# Reading a two-helix binder against a bacterial aldolase

The target is bacterial 4-hydroxy-4-methyl-2-oxoglutarate aldolase.

Target sequence: MYNFSVPDICDEFSDIQIGDLFLNSYGSKNKFFGQIHTAKCEHSNSIVKELVNEHGEGKVLLIEHAGSELCSMVGDQIAQKAYENKWNGILTNGCIRDVEIIQNIDMGVYAQNTYPKKTDKSVGIGKKDVPIKLGSVEINPGDWIYIDSNGWIISKKKLEL

Starting binder sequence: MSFNTQFANAAERLARDAYFEFELQMDRLDRLIEESGEGDEELKELIHSMRMPMSVFMRQVKRELDGLRQ

In silico complex, binder last:
């Protein structure tokens, strides 16, 4: 499985960014890593639905909820589809729902909170493969994330562990 | 469900909700700074210095509440 620890990475590597946003773990895996694909959504999560239908082996999907409206970015169907397509995990600064189902999916899912209402599809579809920001950390598609119970870090290159 | 687990679940929801509101305001502040068109390094550093301790606090709260559930 994974033999890294985020604290050890922080001790050994200096060219990384340390996440300043606390995210709650909702999936059955709380430790994973992968190459980042991004989604930026103000109101609609339609682009997230497109992304999780793609093959995701070795990848992690990071979703910036850039809008002010409370809504869930990910529910059980999106999480299940991501798992079926081999995504290592999903992270968002936004909310998720269906957490009783998501907790049993053998994948990483991190979010800031839960909210029962889904997105409003009447406004745009979102953007994929663009720079995003989670907390104060600016993240580019193709960067790498490493996350465990101690926190998360972003690296521009896959770390040699 | 045990009292410790019920308390931990309630405390975690309260902390999570408060933290989410804090982060919403931090994101709004970031947007206002970006819209001003000026990269104020001191202001960006201040925002980071507010976020990082709150993230550490939330991690510690999570650790303690998980311990209580055991």
């Amino acid at each position: 499985m994974y033999n890294f620890s985020v604290p050890d990475i922080c001790d050994e590597f200096s060219d990384i960014q340390i996440g300043d946003l606390f995210l709650n773990s909702y999936g059955s895996k709380n430790k994973f890593f992968g190459q980042i694909h991004t989604a930026k959504c103000e109101h609609s999560n339609s682009i997230v639905k497109e992304l999780v239908n793609e093959h995701g082996e070795g990848k992690v999907l990071l979703i910036e909820h850039a809008g002010s409206e409370l809504c869930s970015m990910v529910g059980d169907q999106i999480a299940q589809k991501a798992y079926e397509n081999k995504w290592n995990g999903i992270l968002t600064n936004g909310c998720i729902r269906d957490v009783e189902i998501i907790q049993n999916i053998d994948m990483g899912v991190y979010a800031q909170n839960t909210y029962p209402k889904k997105t409003d599809k009447s406004v745009g579809i979102g953007k994929k493969d663009v720079p995003i920001k989670l907390g104060s950390v600016e993240i580019n598609p193709g960067d790498w994330i490493y996350i465990d119970s101690n926190g998360w870090i972003i690296s521009k290159k896959k770390l040699e562990l | 469900m045990s009292f410790n687990t019920q308390f931990a679940n309630a405390a975690e929801r309260l902390a999570r909700d408060a933290y989410f509101e804090f982060e919403l305001q931090m994101d709004r502040l970031d947007r206002l700074i970006e819209e001003s068109g000026e990269g104020d390094e001191e202001l960006k550093e201040l925002i980071h210095s507010m976020r990082m301790p709150m993230s550490v606090f939330m991690r510690q709260v999570k650790r303690e509440l998980d311990g209580l559930r055991q």

Structures and binding outcomes alike are computed here; none has been measured.

## Helix 1 across Leu21, Gln112 and Lys133

Is the p.Glu12Tyr + p.Tyr19Asp + p.Arg63Glu variant predicted to be the better binder here?

Result: No, predicted worse, so the starting design remains the best design so far. Look at binder Tyr19, on helix 1. It lies against target Leu21, Phe22 and Gln112, and its side chain hydrogen-bonds to the backbone of Phe22. Asp is small and charged, so it probably cannot replace that aromatic contact. Glu12 has no steady contact to lose, and Arg63, on helix 2, only grazes target Asn150. The variant has no reliable predicted placement, so its new contacts cannot be read, and the three mutations cannot be separated.

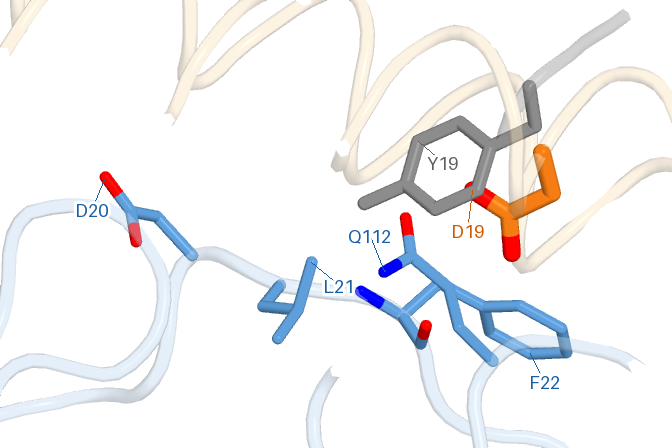
Close-up of p.Tyr19Asp laid onto the earlier design's pose, near target Asp20, Leu21, Phe22 and Gln112, with the old side chain gray, the new one orange and the target's residues blue. Throughout, dashed lines are the polar contacts of just the one model drawn; the text follows the consensus of the predictions, so the two can differ.

For binding to the target, is the p.Asp17Glu + p.Asp30Glu variant an upgrade or a downgrade?

Result: A predicted downgrade; the starting design still leads. Both mutations keep the negative charge and add length. In the starting design, binder Asp17 hydrogen-bonds to target Asn113, and binder Asp30, further along helix 1, forms a salt bridge with target Lys133. Why would so mild a change matter? Perhaps the longer side chains fit these two spots less well, but the model settles on no dependable pose, so that stays a guess.

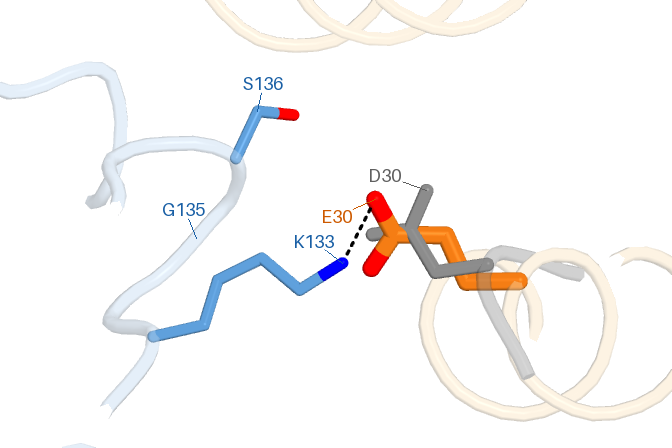
Close-up of p.Asp30Glu near target Lys133, Gly135 and Ser136.

Is the p.Glu23Asp + p.Met52Tyr variant a stronger binder than the best design so far?

Result: No, it is predicted to be weaker, and the starting design is kept. Binder Glu23, on helix 1, rests against target Leu21 and Gln112. Binder Met52, on helix 2, covers target Ile18 and Asp20. Asp is a shorter version of Glu and may reach Leu21 and Gln112 less well, while Tyr puts a bulky ring where a flexible chain sat. Either could be at fault, since the two arrive together and the variant's placement is uncertain.

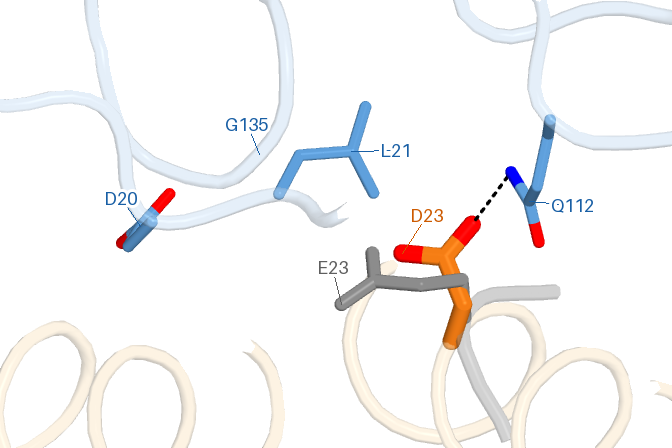
Close-up of p.Glu23Asp near target Asp20, Leu21, Gln112 and Gly135.

## Arg59 and Arg51 on helix 2

How does p.Asp27Glu + p.Arg31Tyr + p.Arg59Lys alter the way the binder recognises the target?

Result: Recognition is predicted to worsen, and the starting design stays in front. Is that what the contacts suggest? Not clearly. On helix 1, Glu27 gains a hydrogen bond to target Asn93, which Asp27 only brushes, while Tyr31 loses a faint touch on Ala66. On helix 2, Lys59 keeps its contact with target Phe22 and Asn150 and its hydrogen bond to the Asn150 backbone, losing only Gly151. These small shifts do not really explain the result.

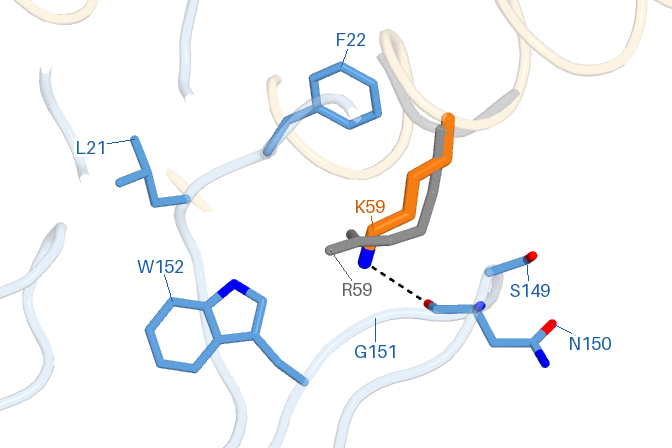
Close-up of p.Arg59Lys near target Leu21, Phe22, Ser149, Asn150, Gly151 and Trp152.

Is the p.Tyr19Phe + p.Arg51Ala variant predicted to be the better binder here?

Result: No, predicted worse, and the starting design carries on. Here the binder moves to a different pose, in which Phe19 lies against target Gln77 instead of Leu21, Phe22 and Gln112. Phe lacks the hydroxyl of Tyr, so the hydrogen bond to the Phe22 backbone goes too. On helix 2, Arg51 had rested on target Asp20 and Gly135 and hydrogen-bonded to the Gly135 backbone and to Ser136. Ala51 has no steady contact. Losing the long, charged Arg may weaken the hold on this site, though the pair cannot be untangled.

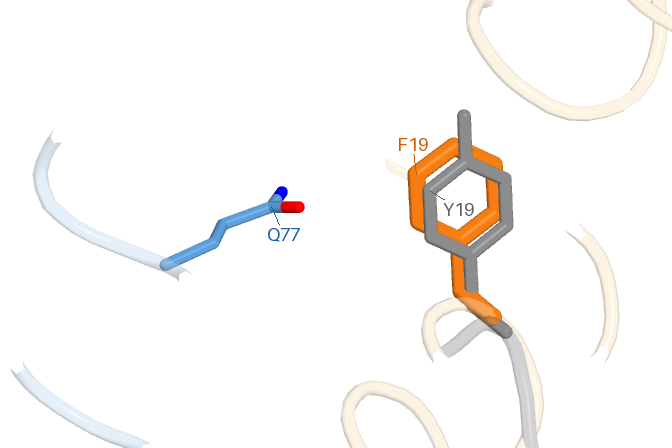
Close-up of p.Tyr19Phe, with the old binder laid onto the new pose, near target Gln77.

## The helix 1 patch around Phe22, Asn24 and Asn113

For binding to the target, is the p.Arg16Leu + p.Tyr19Asn + p.Phe20Met variant an upgrade or a downgrade?

Result: An upgrade, and a large one by prediction; this triple mutant becomes the best design so far. Binder Arg16 had touched target Asn24 and Asn113, with a hydrogen bond to Asn113. Leu16 now covers Phe22 and Asn24, and its own backbone bonds to Asn113. Asn19 merely grazes Phe22 and Gln112, and Met20 keeps Leu70 and Asn113 but drops Cys95 and Gln112. Ser55, on helix 2, loses its hydrogen bond to the Phe22 backbone. So contacts are lost as well as gained. One plausible benefit is greasy Leu16 against aromatic Phe22, but no mutation is tested alone.

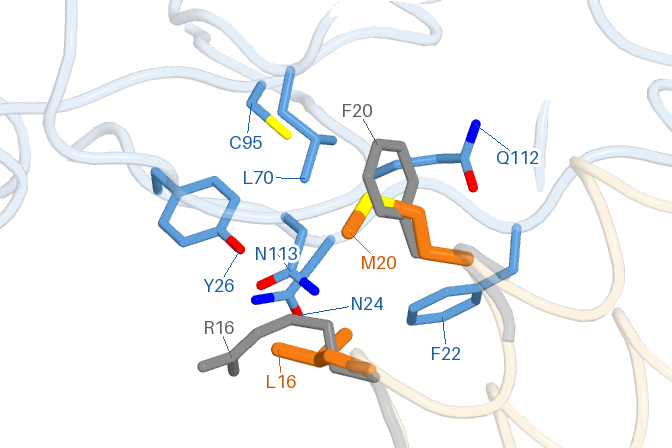
Close-up of p.Phe20Met and p.Arg16Leu near target Phe22, Asn24, Tyr26, Leu70, Cys95, Gln112 and Asn113.

Is the p.Met1Glu + p.Glu23Thr variant a stronger binder than the best design so far?

Result: No, it is predicted to be equivalent, and the Leu16, Asn19, Met20 design is retained. Residue 1, in a loop, has no steady contact before or after. Thr23 still rests on target Leu21 and Gln112 and adds a hydrogen bond to Gln112, showing that a small polar side chain can do Glu23's job without its charge. Against that, helix 2 gives up some contacts: His48 trades Asp20 for Ser136, Arg51 loses its hydrogen bond to Ser136, and Arg59 leaves Gly151. Gains and losses may roughly cancel.

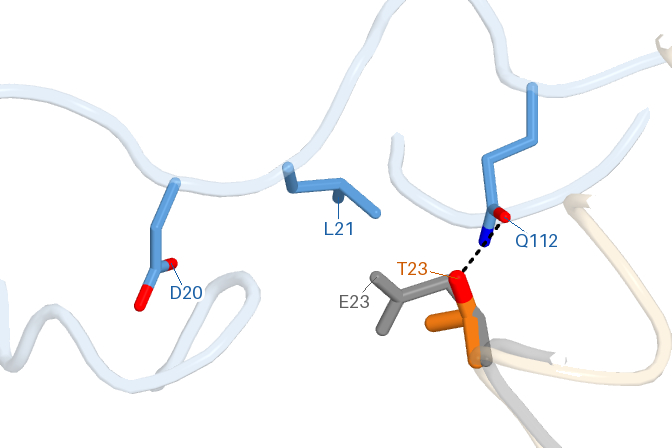
Close-up of p.Glu23Thr near target Asp20, Leu21 and Gln112.

How does p.Arg13Glu + p.Arg63Lys alter the way the binder recognises the target?

Result: Recognition is predicted to worsen greatly, so the best design so far is unchanged. What was there to lose? Very little: binder Arg13, on helix 1, has no steady contact, and Arg63, on helix 2, only skims target Ser149 and Asn150. Arg63Lys keeps the positive charge, whereas Arg13Glu reverses it. The contacts do not account for so large a drop, and the variant's pose is too uncertain to help.

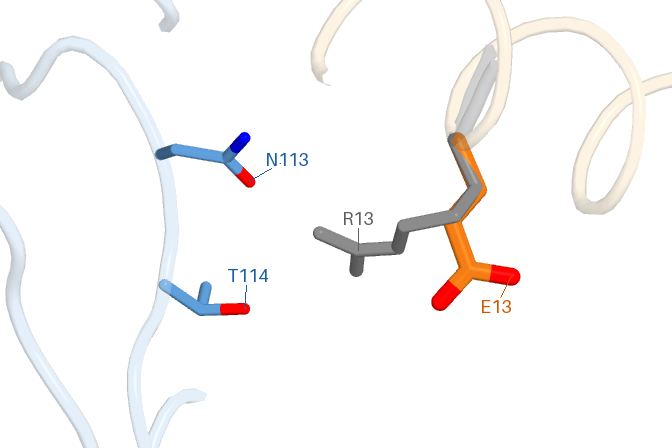
Close-up of p.Arg13Glu laid onto the earlier design's pose, near target Asn113 and Thr114.

## Where both helices meet the Phe22 loop

Is the p.Arg59Phe + p.Lys62Leu variant predicted to be the better binder here?

Result: No, predicted far worse, and the best design so far holds its place. Both residues are on helix 2. Arg59 lies along target Phe22, Asn150 and Gly151 and hydrogen-bonds to the Asn150 backbone; Lys62 hydrogen-bonds to target Asn24. Phe and Leu have side chains that cannot form hydrogen bonds, so both polar links should go. That is a reasonable suspicion rather than an observation, because the variant has no trustworthy pose.

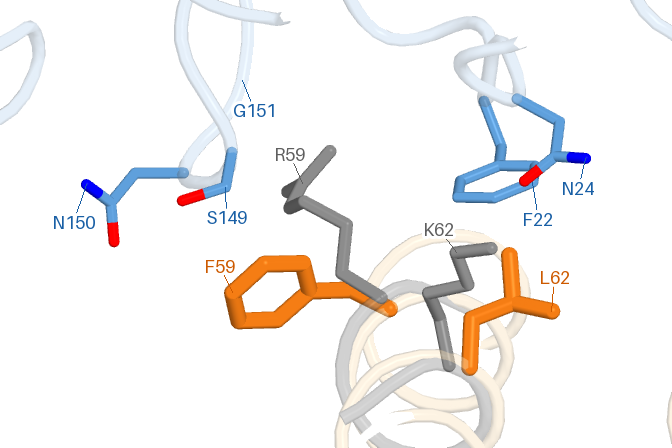
Close-up of p.Arg59Phe and p.Lys62Leu laid onto the earlier design's pose, near target Phe22, Asn24, Ser149, Asn150 and Gly151.

For binding to the target, is the p.Leu16His + p.Met58Tyr variant an upgrade or a downgrade?

Result: A downgrade, and a large one by prediction; the best design so far is not replaced. Leu16 on helix 1 and Met58 on helix 2 both press against target Phe22. His and Tyr are each more polar than what they replace, which may suit this greasy contact less well. With two mutations and no settled pose, neither can be blamed alone.

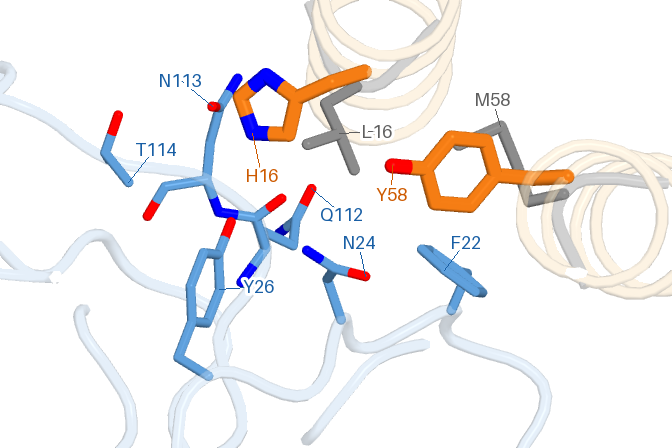
Close-up of p.Leu16His and p.Met58Tyr laid onto the earlier design's pose, near target Phe22, Asn24, Tyr26, Gln112, Asn113 and Thr114.

Is the p.Glu23Tyr + p.Asp30Gln + p.Met52Tyr variant a stronger binder than the best design so far?

Result: No, it is predicted to be far weaker, and the best design so far remains. Tyr23 actually does well locally: it stays on target Leu21 and Gln112 and gains a hydrogen bond to the Asp20 backbone. The losses lie elsewhere. Gln30 has no charge, so the salt bridge with target Lys133 disappears. Tyr52 keeps Asp20 but not Ile18. His48 leaves Asp20 for Ser136, and Arg51 loses its hydrogen bond to Ser136. The missing charge pair is one likely cost among several.

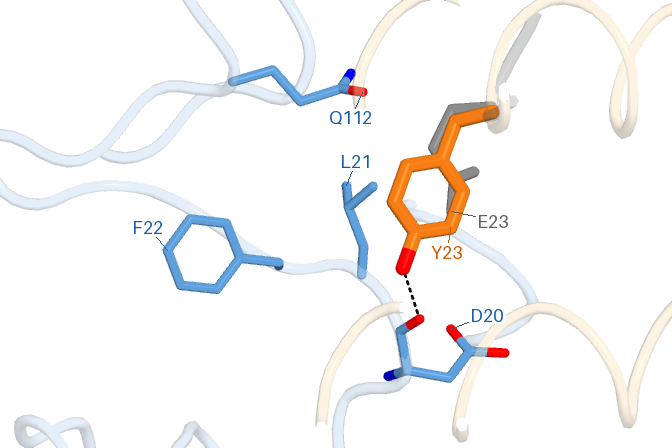
Close-up of p.Glu23Tyr near target Asp20, Leu21, Phe22 and Gln112.

How does p.Ile47Ala + p.Arg51Tyr alter the way the binder recognises the target?

Result: Recognition is predicted to worsen greatly, leaving the best design so far as it was. Ile47, on helix 2, barely meets target Ser136. Arg51 does more, resting on Asp20 and Gly135 and hydrogen-bonding to Ser136, even though it sits near the like-charged Lys133 of the target. Tyr removes the positive charge beside acidic Asp20, which may matter more than relief from Lys133. The new pose is unreliable, so the cause stays open.

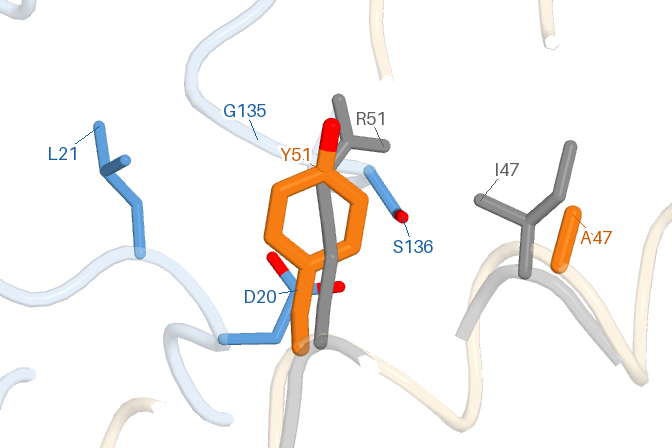
Close-up of p.Arg51Tyr and p.Ile47Ala laid onto the earlier design's pose, near target Asp20, Leu21, Gly135 and Ser136.

Is the p.Leu16Lys + p.Glu23Ser + p.Arg51Asp variant predicted to be the better binder here?

Result: No, predicted far worse, and the best design so far goes forward unaltered. Lys16 would place a charge where Leu16 covers target Phe22 and Asn24. Ser23 is smaller than the Glu that rests on Leu21 and Gln112. Asp51 would set a negative charge near target Asp20, where Arg51 had been positive. That reversal is a plausible problem, but three mutations and an unclear pose forbid a verdict on any one.

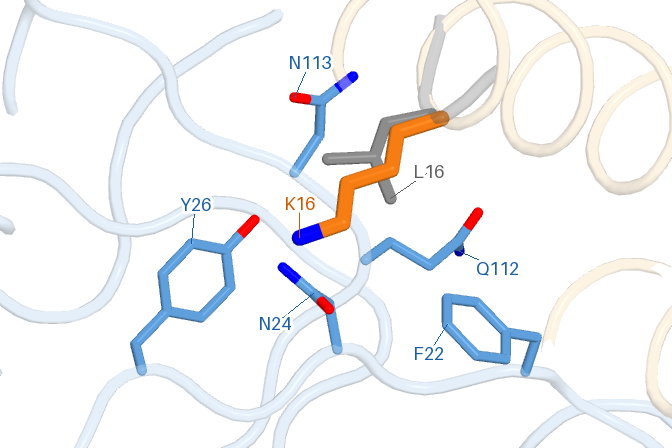
Close-up of p.Leu16Lys laid onto the earlier design's pose, near target Phe22, Asn24, Tyr26, Gln112 and Asn113.

## Helix 2 over Asp20 and Phe22

For binding to the target, is the p.Glu23Thr + p.His48Arg variant an upgrade or a downgrade?

Result: An upgrade, by prediction, and the new best design so far. Thr23 behaves as it did beside Met1Glu, keeping target Leu21 and Gln112 and adding a hydrogen bond to Gln112. That earlier pair came out level, so might Arg48 bring the gain? Perhaps, though nothing isolates it. At this stage Arg48 only skims Asp20 and Ser136, where His48 had hydrogen-bonded to Asp20, and Arg51 loses its bond to Ser136. A positive side chain near acidic Asp20 is sensible chemistry, but the contacts alone do not prove the point.

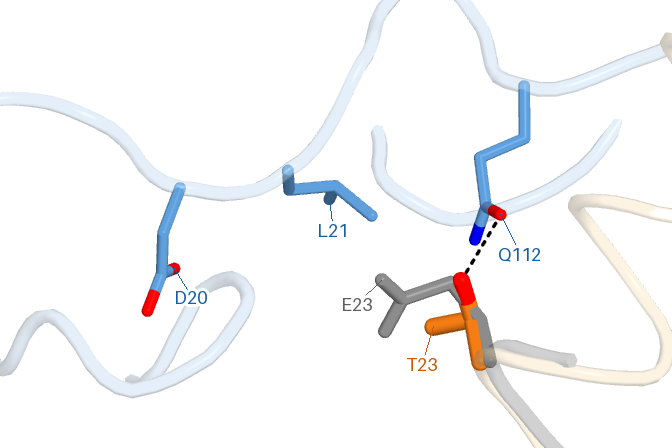
Close-up of p.Glu23Thr near target Asp20, Leu21 and Gln112.

Is the p.Ser55Phe + p.Met58Tyr variant a stronger binder than the best design so far?

Result: No, it is predicted to be far weaker, and the design with Thr23 and Arg48 is kept. Ser55 is small, touches target Asp20 and Phe22, and hydrogen-bonds to the Phe22 backbone. Met58, one turn along helix 2, also covers Phe22. Two large aromatic rings may be too much bulk for this space. No firm pose emerges to confirm it.

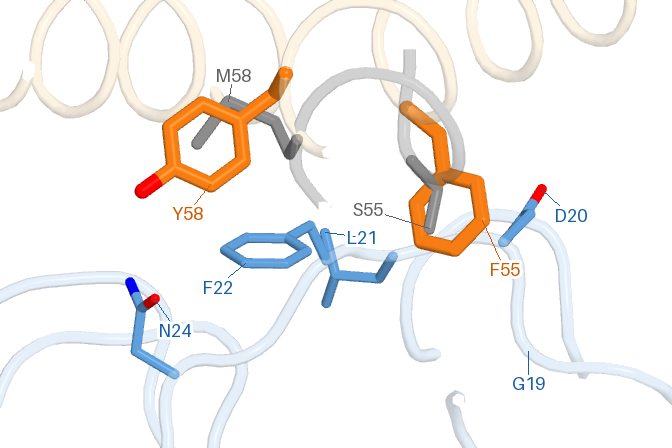
Close-up of p.Ser55Phe and p.Met58Tyr near target Gly19, Asp20, Leu21, Phe22 and Asn24.

How does p.Asp17Leu + p.Met58Ala + p.Lys62Ile alter the way the binder recognises the target?

Result: Recognition is predicted to worsen greatly, and the best design so far stands. Asp17 hydrogen-bonds to target Asn113 and Lys62 to target Asn24; Leu and Ile have no side-chain group for either bond. Ala58 is also much smaller than the Met that covers Phe22. Any of these could hurt, and the variant's placement is too doubtful to rank them.

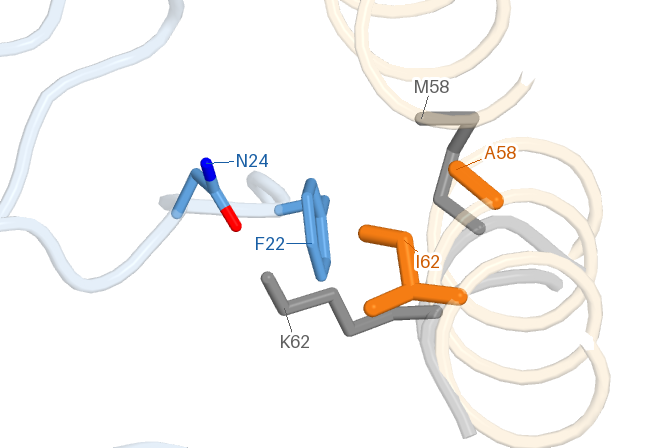
Close-up of p.Lys62Ile and p.Met58Ala laid onto the earlier design's pose, near target Phe22 and Asn24.

Is the p.Pro53Ala + p.Ser55Val variant predicted to be the better binder here?

Result: Yes, predicted better, and it becomes the best design so far. Position 53, on helix 2, has no steady contact with either residue. Val55 gives up Ser55's hydrogen bond to the Phe22 backbone but covers target Leu21 as well as Asp20 and Phe22. Arg59 loses its touch on Phe22. The likeliest reason is extra greasy contact from a side chain still modest in size, though a contribution from Ala53 cannot be excluded.

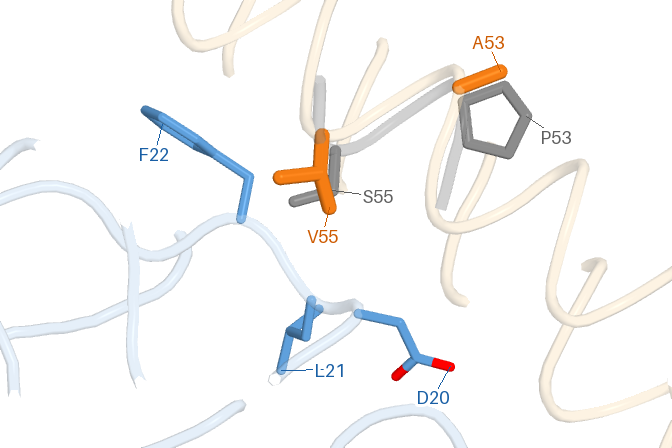
Close-up of p.Ser55Val and p.Pro53Ala near target Asp20, Leu21 and Phe22.

For binding to the target, is the p.Asn19Arg + p.Met58Leu variant an upgrade or a downgrade?

Result: A downgrade, and a large one by prediction; the Ala53, Val55 design keeps its lead. Asn19 only grazes target Phe22 and Gln112, so Arg19 mainly adds length and charge there. Leu58 is as greasy as Met, so lost polarity or charge cannot be the complaint at that position; shape might be. The pose is unresolved, and the contacts leave the size of the fall unexplained.

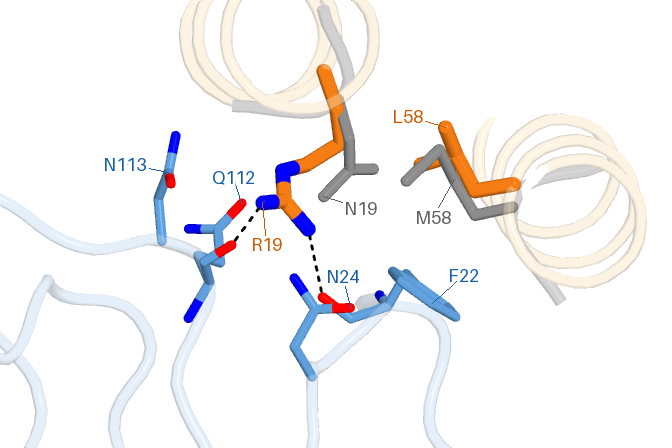
Close-up of p.Asn19Arg and p.Met58Leu near target Phe22, Asn24, Gln112 and Asn113.

Is the p.Leu16Phe + p.Asn19Phe + p.Met52Lys variant a stronger binder than the best design so far?

Result: No, it is predicted to be far weaker, so the best design so far is again unchanged. Yet Phe16 keeps every contact of Leu16, and Phe19 gains target Leu21 and Phe22. Met20 picks up Gly94 and Gln112 but loses Asn113; Arg59 regains Phe22 but loses Asn150. Lys52 hardly meets Asp20, which Met52 had covered. More aromatic contact does not rescue this variant, and the contact changes do not fully say why.

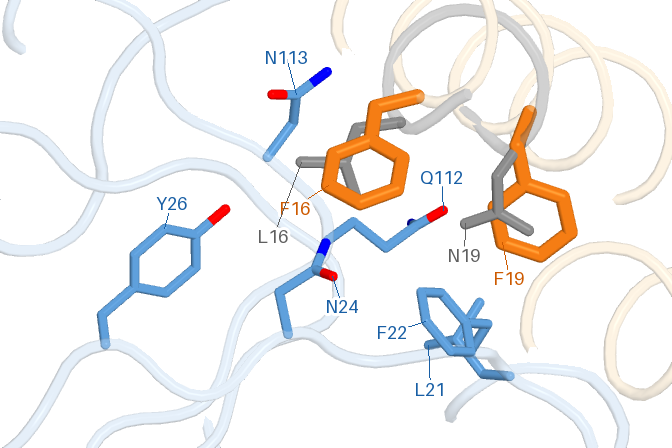
Close-up of p.Leu16Phe and p.Asn19Phe near target Leu21, Phe22, Asn24, Tyr26, Gln112 and Asn113.

## The whole interface

The overall best is the design that gained Ala53 and Val55, on top of Leu16, Asn19, Met20, Thr23 and Arg48. It is predicted to be far better than the start, with a confidently modelled interface.

Final binder sequence: MSFNTQFANAAERLALDANMEFTLQMDRLDRLIEESGEGDEELKELIRSMRMAMVVFMRQVKRELDGLRQ

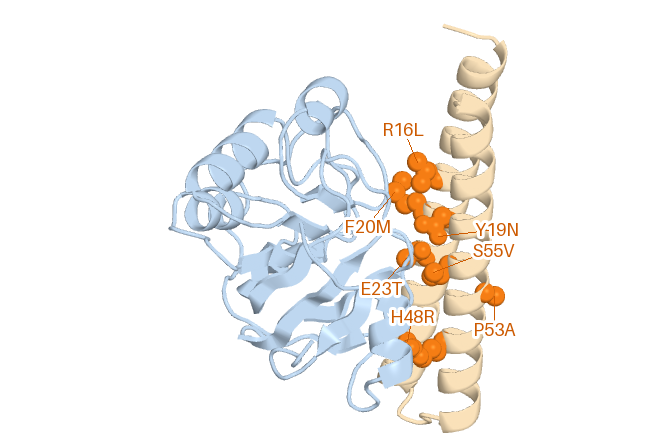
The whole final complex, with the target pale blue, the binder pale orange and the side chains that differ from the start shown as orange spheres.

So what does this target want from a binder? Around target Phe22, the predictions favor greasy side chains of moderate size: Leu16, Val55 and Met58. His, Lys and Phe at 16, Phe at 55, and Tyr, Ala and Leu at 58 all appear in weaker variants, though always with other mutations. Asn19 belongs to the best design despite its light contact, and larger or charged replacements there did not help.

Around target Asp20, the predictions favor positive charge. In the final model Arg48 forms a salt bridge with Asp20 and hydrogen bonds to Ser136 and the Ile18 backbone, while Arg51 rests on Asp20 and Gly135. Ala, Tyr and Asp at 51 all sit in losing combinations, as do Tyr and Lys at 52, where Met is kept.

Polar partners matter at the edges. Asp17 bonds to Asn113, Thr23 to Gln112, and Arg59 to the Asn150 backbone; keeping all three is the safer choice. Near Lys133 a negative charge looks useful: Asp30 fills that role at the start, and Glu34 does in the final model.

What is best avoided is crowding Phe22 with rings, reversing charge beside Asp20, or judging a mutation by contact gains alone. Since every round combined mutations, these remain leanings of the predictions, not proven rules.